Side-chain replacements in a minibinder against a Methylosinus S24 family peptidase

Target, the S24 family peptidase from Methylosinus: MGFNGKTRAATPDAAQLIRSTGFSMAPTIADRALIMVDRFSRDVVDGEIYVVSLGDEVRIKRVHKAISGKITLESDNDDKRLFPDEELSPADSMQLRVRGRAFWTEKEL

Starting binder: DKYDNVEFEVVFTPKELKKLIKRLRRSAPKSKNKRYSKLFTEMADALEEARREFLANGPDDDDGEIRIVFRPKR

Modelled complex:
């Protein structure tokens, strides 16, 4: 009997529910928080929070896009030794995939 | 990031899912963004259907777990 069957919600294409574990976005997003993602909001608005992919790695970060086009991935956690901001190289910026905007985690973001 | 993870497969008890559905339904009228109000309601409806289907066909009691898998867009 075990956990062999799956129940999947019939979700709209535009929305996704995910769980984030870890502390890089604390206190904005708590460890093990549930997050609603708008999958159709993929054009970066400076300073908003996005689910992004770089290679095989998926992350949730605050995204800054300078007028120059330079992208910085900000961790909201103030401990910058553990959770540094990541200024992307031009190559990484070109390969970054924005998967959607995180708009709710227990309050509207 | 080595210490962070994103999970696209989320597991709930029926009680946890009921609580989440209630929170999503309460968030819909509070949002000033009509698009998000719609998304909250649509997600709550989908989760409620999944919960009801699980209780009808799943384990014998409420202590079982409901696995929700969100299919990535191709």
């Amino acid at each position: 009997m075990g956990f062999n069957g799956k129940t999947r919600a019939a979700t709209p294409d535009a929305a996704q529910l995910i769980r984030s574990t870890g502390f890089s976005m604390a206190p904005t997003i708590a460890d093990r928080a549930l997050i609603m993602v708008d999958r159709f909001s993929r054009d970066v608005v400076d300073g908003e929070i996005y689910v992004v992919s770089l290679g095989d790695e998926v992350r949730i970060k605050r995204v800054h896009k300078a007028i120059s086009g330079k992208i910085t991935l900000e961790s909201d956690n103030d401990d910058k030794r553990l959770f540094p901001d990541e200024e992307l190289s031009p190559a990484d910026s070109m390969q970054l995939r924005v998967r959607g905007r995180a708009f709710w985690t227990e309050k509207e973001l | 990031d080595k210490y962070d993870n994103v999970e696209f497969e989320v597991v709930f008890t029926p009680k946890e899912l009921k609580k989440l559905i209630k929170r999503l339904r309460r968030s819909a009228p509070k949002s000033k963004n009509k698009r998000y109000s719609k998304l909250f309601t649509e997600m709550a409806d989908a989760l409620e259907e999944a919960r009801r289907e699980f209780l009808a066909n799943g384990p014998d009691d409420d202590d079982g777990e409901i696995r929700i898998v969100f299919r990535p867009k191709r």

All structures and binding effects described here are computed, and none has been tested experimentally.

Candidate 1. E7Q+K73R is predicted to leave binding essentially unchanged, so the starting binder remains the parent, the best design so far. Binder position 7, in the first strand, keeps its backbone hydrogen bond to target R19. In the binder's tail, R73 gains a salt bridge to target D13 but lies against the positive R39, effects that may cancel.

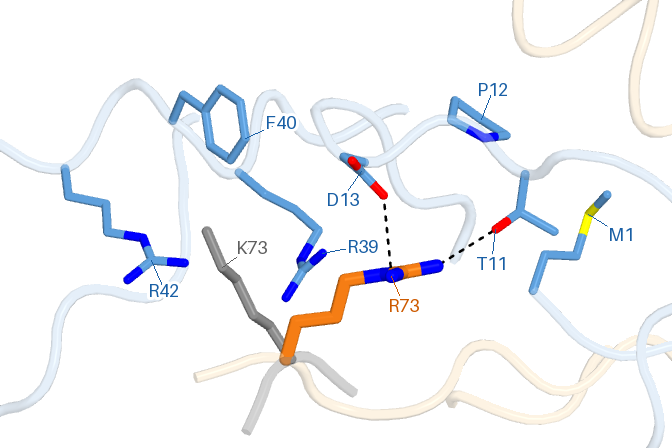
K73R near target D13, R39 and F40, with the old side chain gray, the new one orange and target residues blue. The close-ups each come from a single predicted structure, whose polar contacts are dashed; the text goes by what most predictions agree on, which may be fewer bonds.

Candidate 2. Y36H+V69I is expected to bind much like the parent and is not kept. On the binder's second helix, histidine trades the tyrosine's hydrogen bond to target R101 for one to D38, while still resting on F103. Binder position 69, in the third strand, only grazes the target with either side chain.

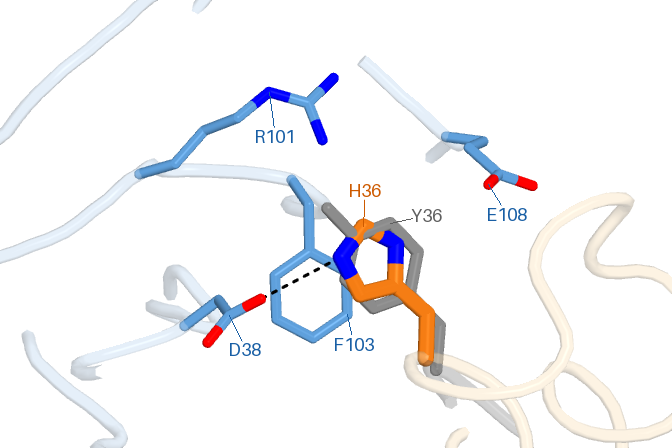
Y36H among target D38, R101, F103 and E108.

Candidate 3. N5H+V6D has little predicted effect and is set aside. The binder's first strand loses its backbone bond to target T21 and its hydrophobic contacts with I18, V58 and I60. The pose shifts, and new hydrogen bonds from binder D1 to the backbone of target F23 and S24 may compensate.

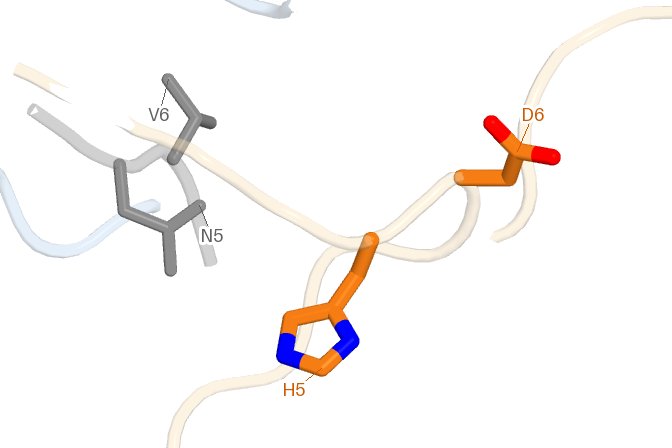
N5H+V6D, with the old binder superimposed on the new pose.

Candidate 4. F8A+F40W is expected to be a much weaker binder and is dropped. Alanine removes a binder loop ring that lies against target Q16, I18 and V58. On the second helix, tryptophan still meets target F103 and W104 but loses M36. Poorer hydrophobic packing at either site could be responsible.

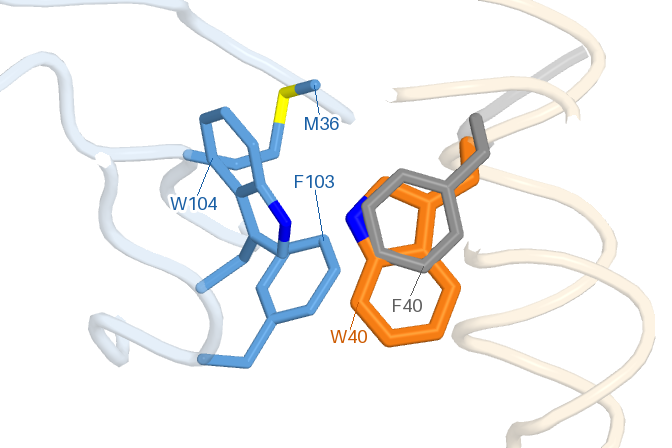
F40W beside target M36, F103 and W104.

Candidate 5. With N5V+E42R, predicted binding is about the same, and the parent stays. Binder position 5 bonds to target T21 through its backbone, which valine preserves. On the second helix, arginine leans on target P12 as glutamate does, suggesting that charge matters little there in this pose.

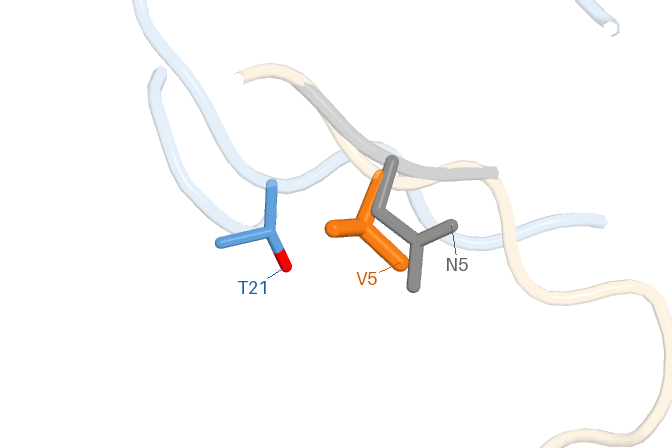
N5V next to target T21.

Candidate 6. Y36H+V69H is predicted neither to boost nor to diminish binding and is not kept. Binder H36 again exchanges target R101 for D38 as its hydrogen-bond partner. Binder H69 makes fuller contact with target R8 than valine does, without evident benefit.

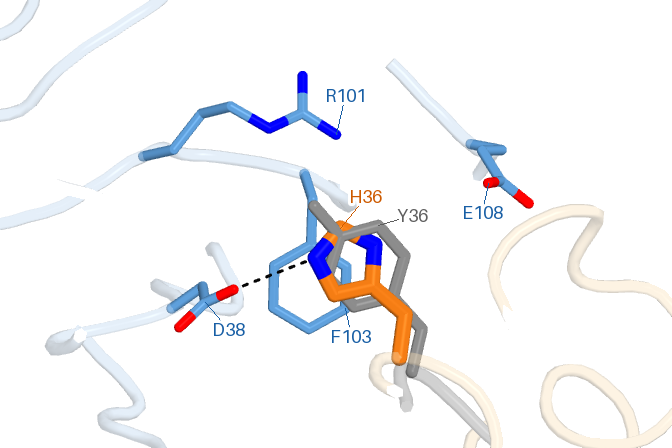
Y36H with neighboring target residues D38, R101 and F103.

Candidate 7. S31N+R71A is expected to match the parent, which is retained. One binder loop loses the hydrogen bond from S31 to target E108, while another sheds a positive charge close to target R8. Relief of that repulsion may offset the lost bond, or both may be minor.

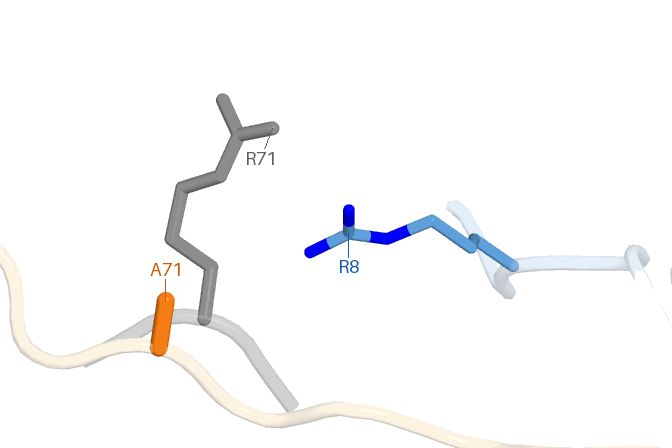
R71A near target R8.

Candidate 8. Y36H+R67E leaves predicted binding about level and is not adopted. Binder H36 bonds to target D38 as before. On the third strand, glutamate gives up the arginine's packing against target F3 and K6 but gains a salt bridge to R8 and a backbone bond to A9, apparently an even exchange.

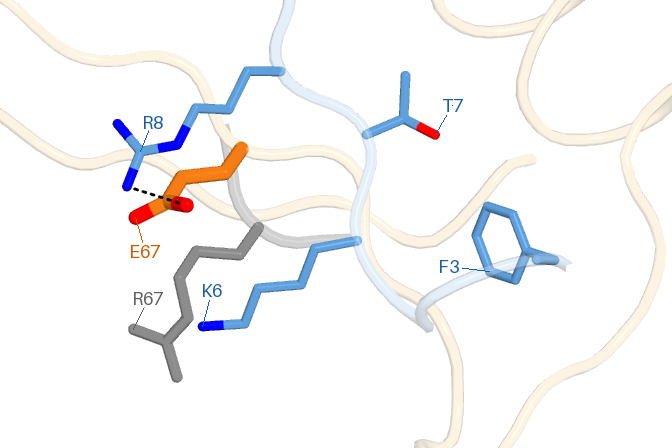
R67E alongside target F3, K6, T7 and R8.

Candidate 9. Y3W+K19E is predicted to boost binding and becomes the parent. Near the binder's N-terminus, tyrosine only brushes target T21 and G22, whereas the larger tryptophan settles on hydrophobic V58. Binder position 19, on the first helix, has no lasting target contact either way, though an indirect contribution is possible. The pose shifts, bringing binder R23 against target E106 and binder E42 to the backbone of target D13, while binder D1 loses its salt bridge to target K61.

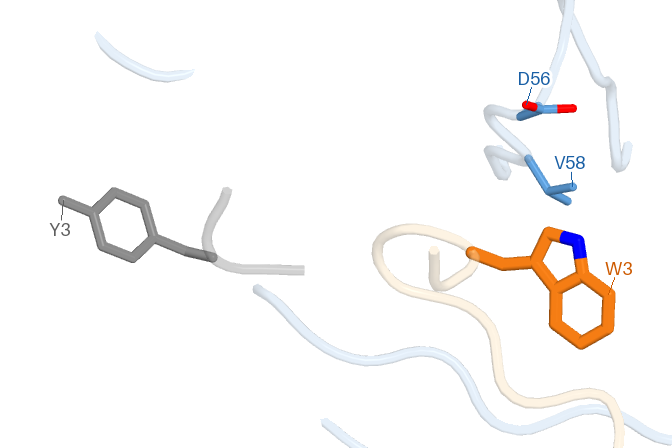
Y3W near target D56 and V58, with the old binder superimposed on the new pose.

Candidate 10. V69R+P72E is expected to be a weaker binder than the new parent and is dropped. Binder V69 now pairs with the backbone of target R8 and A10, and arginine loses these bonds, perhaps through repulsion from R8. In the tail, position 72 swaps contact with target R39 for a salt bridge to R99 as the pose shifts, which seems insufficient compensation.

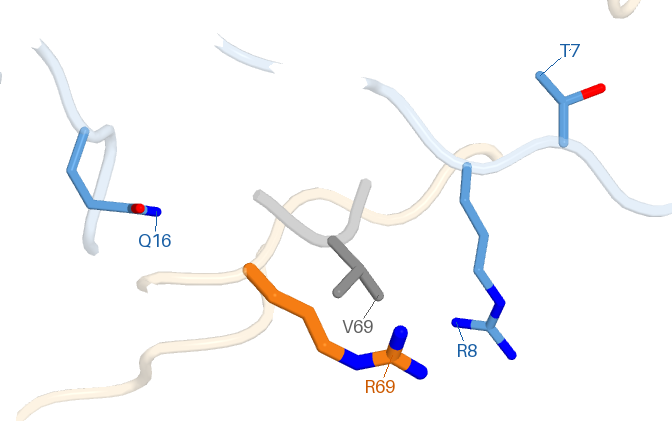
V69R near target T7, R8 and Q16.

Candidate 11. Y36H+R67E, repeated on the current parent, is predicted to diminish binding and is discarded. Binder H36 makes its familiar switch to target D38. Binder R67, however, now has backbone bonds to target K6 and R8, and glutamate pairs with T7 instead. The altered strand pairing may explain why previously neutral replacements now carry a cost.

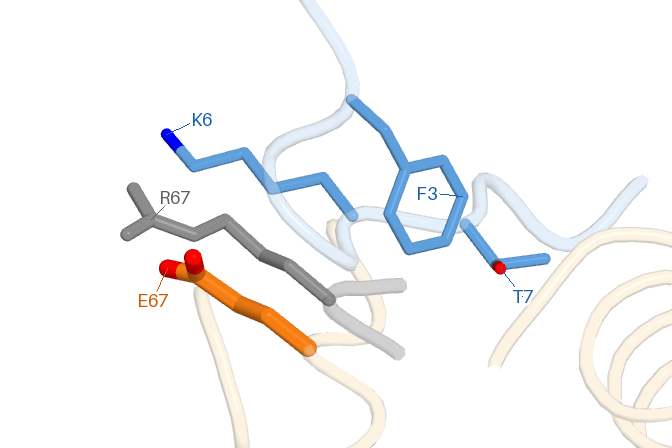
R67E beside target F3, K6 and T7.

Candidate 12. For F54Q+P72D the prediction is weaker binding, so the parent stands. Glutamine removes a second-helix ring that rests against target K6 and R8, whose long side chains offer nonpolar surface. Binder D72 leaves target R39 for a salt bridge to R99 in a shifted pose. Either the missing ring or the loss of proline's rigidity could matter.

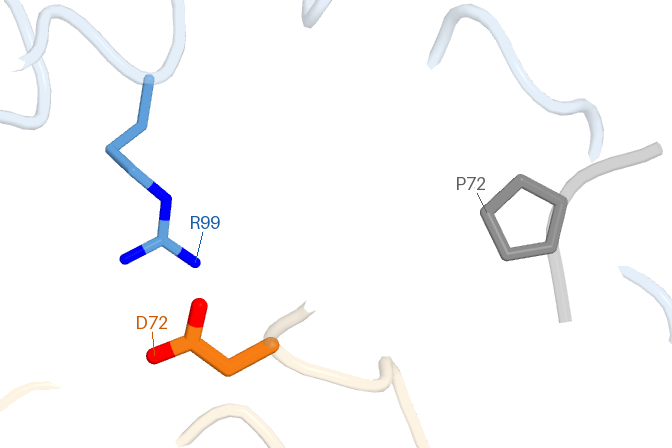
P72D near target R99, with the old binder superimposed on the new pose.

Candidate 13. E42K+R67K is predicted to diminish binding and is not kept. Binder E42 hydrogen-bonds to the backbone of target D13, A14 and A15, an acceptor role that a lysine side chain cannot fill. Binder K67 preserves the strand pairing but loses contact with target F3. Both losses plausibly contribute.

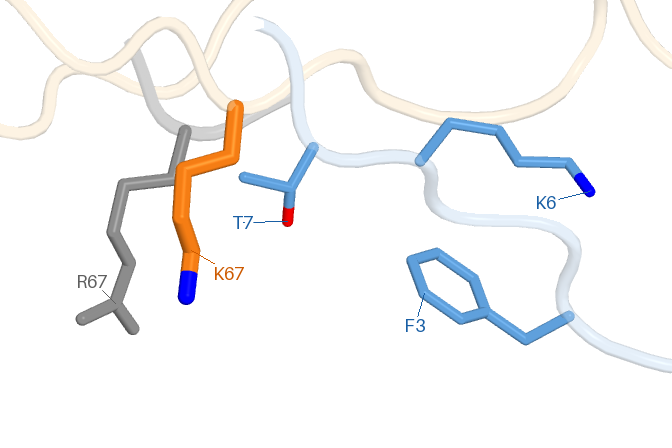
R67K beside target F3, K6 and T7.

Candidate 14. V6A+K73S is expected to be a weaker binder and is set aside. The smaller alanine no longer reaches target I18 and I60. Binder position 73 exchanges its backbone bond to target P12 and contact with D13 for a backbone bond to R39. As the pose shifts, binder L24 and F40 also leave target M36, so the cost may be spread across the interface.

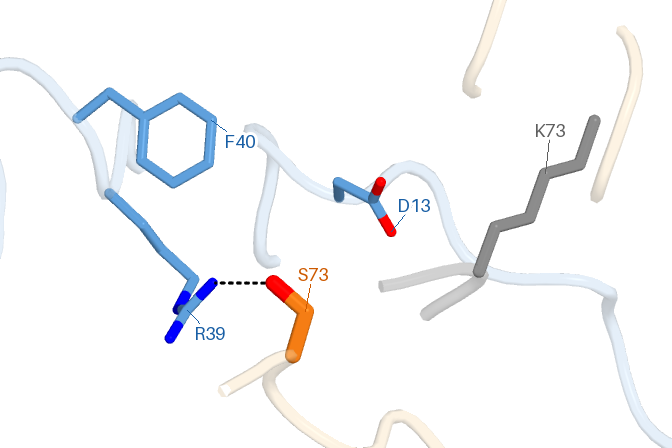
K73S near target D13, R39 and F40, with the old binder superimposed on the new pose.

Candidate 15. E42N+E65Y is predicted to diminish binding sharply and is dropped. The shorter, neutral asparagine loses the glutamate's bonds to the backbone of target D13, A14 and A15. On the third strand, binder E65 only skims target F3 and K6, and tyrosine finds no stable contact. Together with candidate 13, this points to binder E42 as important in this pose, although neither candidate isolates it.

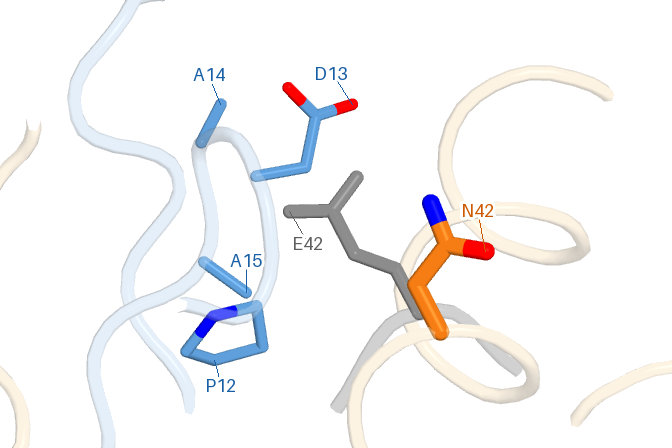
E42N facing target P12, D13, A14 and A15.

Candidate 16. N57D+K73M is expected to be a stronger binder and becomes the parent. On the second helix, aspartate turns a glancing contact with target R8 into a salt bridge and also lies against K6, complementing this basic segment. Methionine leaves target P12 and D13 to nestle against Q16, V51 and R99, where a flexible, uncharged side chain probably fits better than lysine. The pose shifts, and binder D4 again bonds to the backbone of target F23 and S24. The two replacements' contributions cannot be separated.

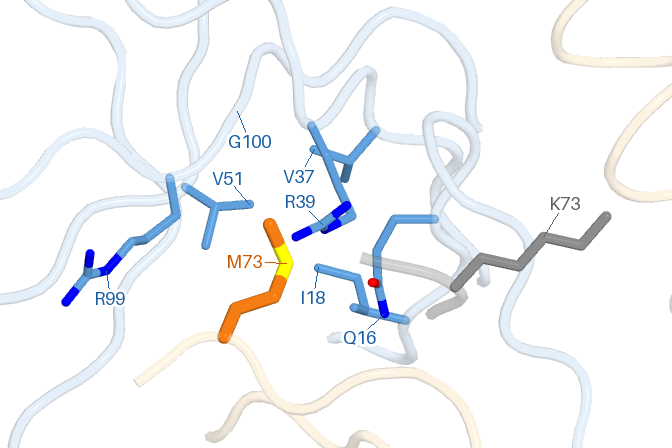
K73M among target Q16, V51 and R99, with the old binder superimposed on the new pose.

Candidate 17. With D4H+R67D, a far weaker binder is expected, and the parent is retained. Histidine loses the hydrogen bonds that the binder's small loop carboxylate makes to target F23 and S24. Binder D67 pairs with the backbone of target T7 rather than K6 and R8, echoing candidate 11. Weakening two distant attachment points together may account for the size of the decline.

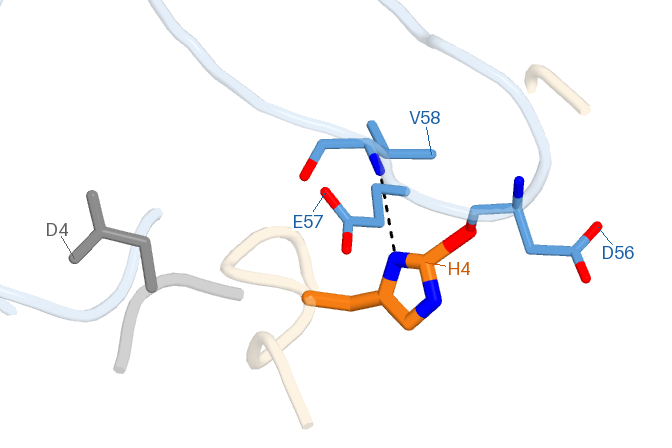
D4H near target D56, E57 and V58, with the old binder superimposed on the new pose.

Candidate 18. V10I+V69I makes no appreciable difference to predicted binding and is not adopted. On the second strand, binder I10 adds contact with target I18, while binder I69 adds target T7 and keeps its backbone pairing. Binder F8 and F12 meanwhile lose target I18 and L34, respectively, so the extra bulk seems only to redistribute packing.

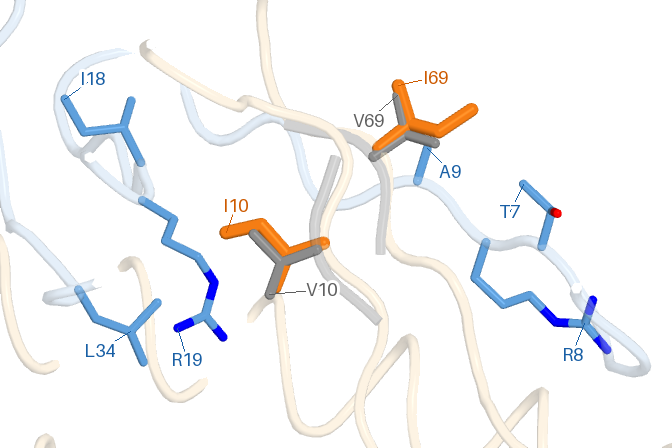
V10I+V69I with target T7, R8, A9, I18, R19 and L34.

The best design overall is candidate 16, which carries Y3W+K19E+N57D+K73M and is expected to be a much stronger binder than the starting design.

Final binder: DKWDNVEFEVVFTPKELKELIKRLRRSAPKSKNKRYSKLFTEMADALEEARREFLADGPDDDDGEIRIVFRPMR

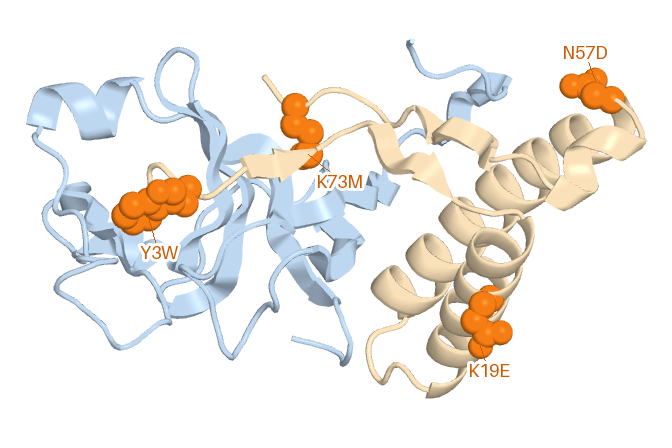
The final complex, with the target pale blue, the binder pale orange and the side chains that differ from the start as orange spheres.

The predictions favor a binder that covers the target's hydrophobic surface and pairs with its exposed strands. Binder L24, L39, F40 and M43 supply nonpolar side chains to the patch around target M36, F103 and W104, while binder V6 and F8 cover target I18. Backbone bonds join binder positions 5 and 7 to target T21 and R19, and positions 67 and 69 to target K6, R8 and A10. The latter pairing holds with a long basic residue at 67 and valine or isoleucine at 69.

Around this core, the models favor binder carboxylates at position 4 for target F23 and S24, at 42 for the backbone of target A14 and A15, and at 57 for target R8. The predicted gains come in pairs, binder W3 with E19 and D57 with M73, and W3 has no steady target contact in the final model.

Although each is seen only alongside another replacement, the binder changes to avoid are shrinking F8 while enlarging F40 and, once the strand pairing above is established, placing an acid at 67 or 72, arginine at 69, or lysine or asparagine at 42. A new salt bridge does not by itself ensure stronger predicted binding, and a replacement tolerated in one pose can be costly in another.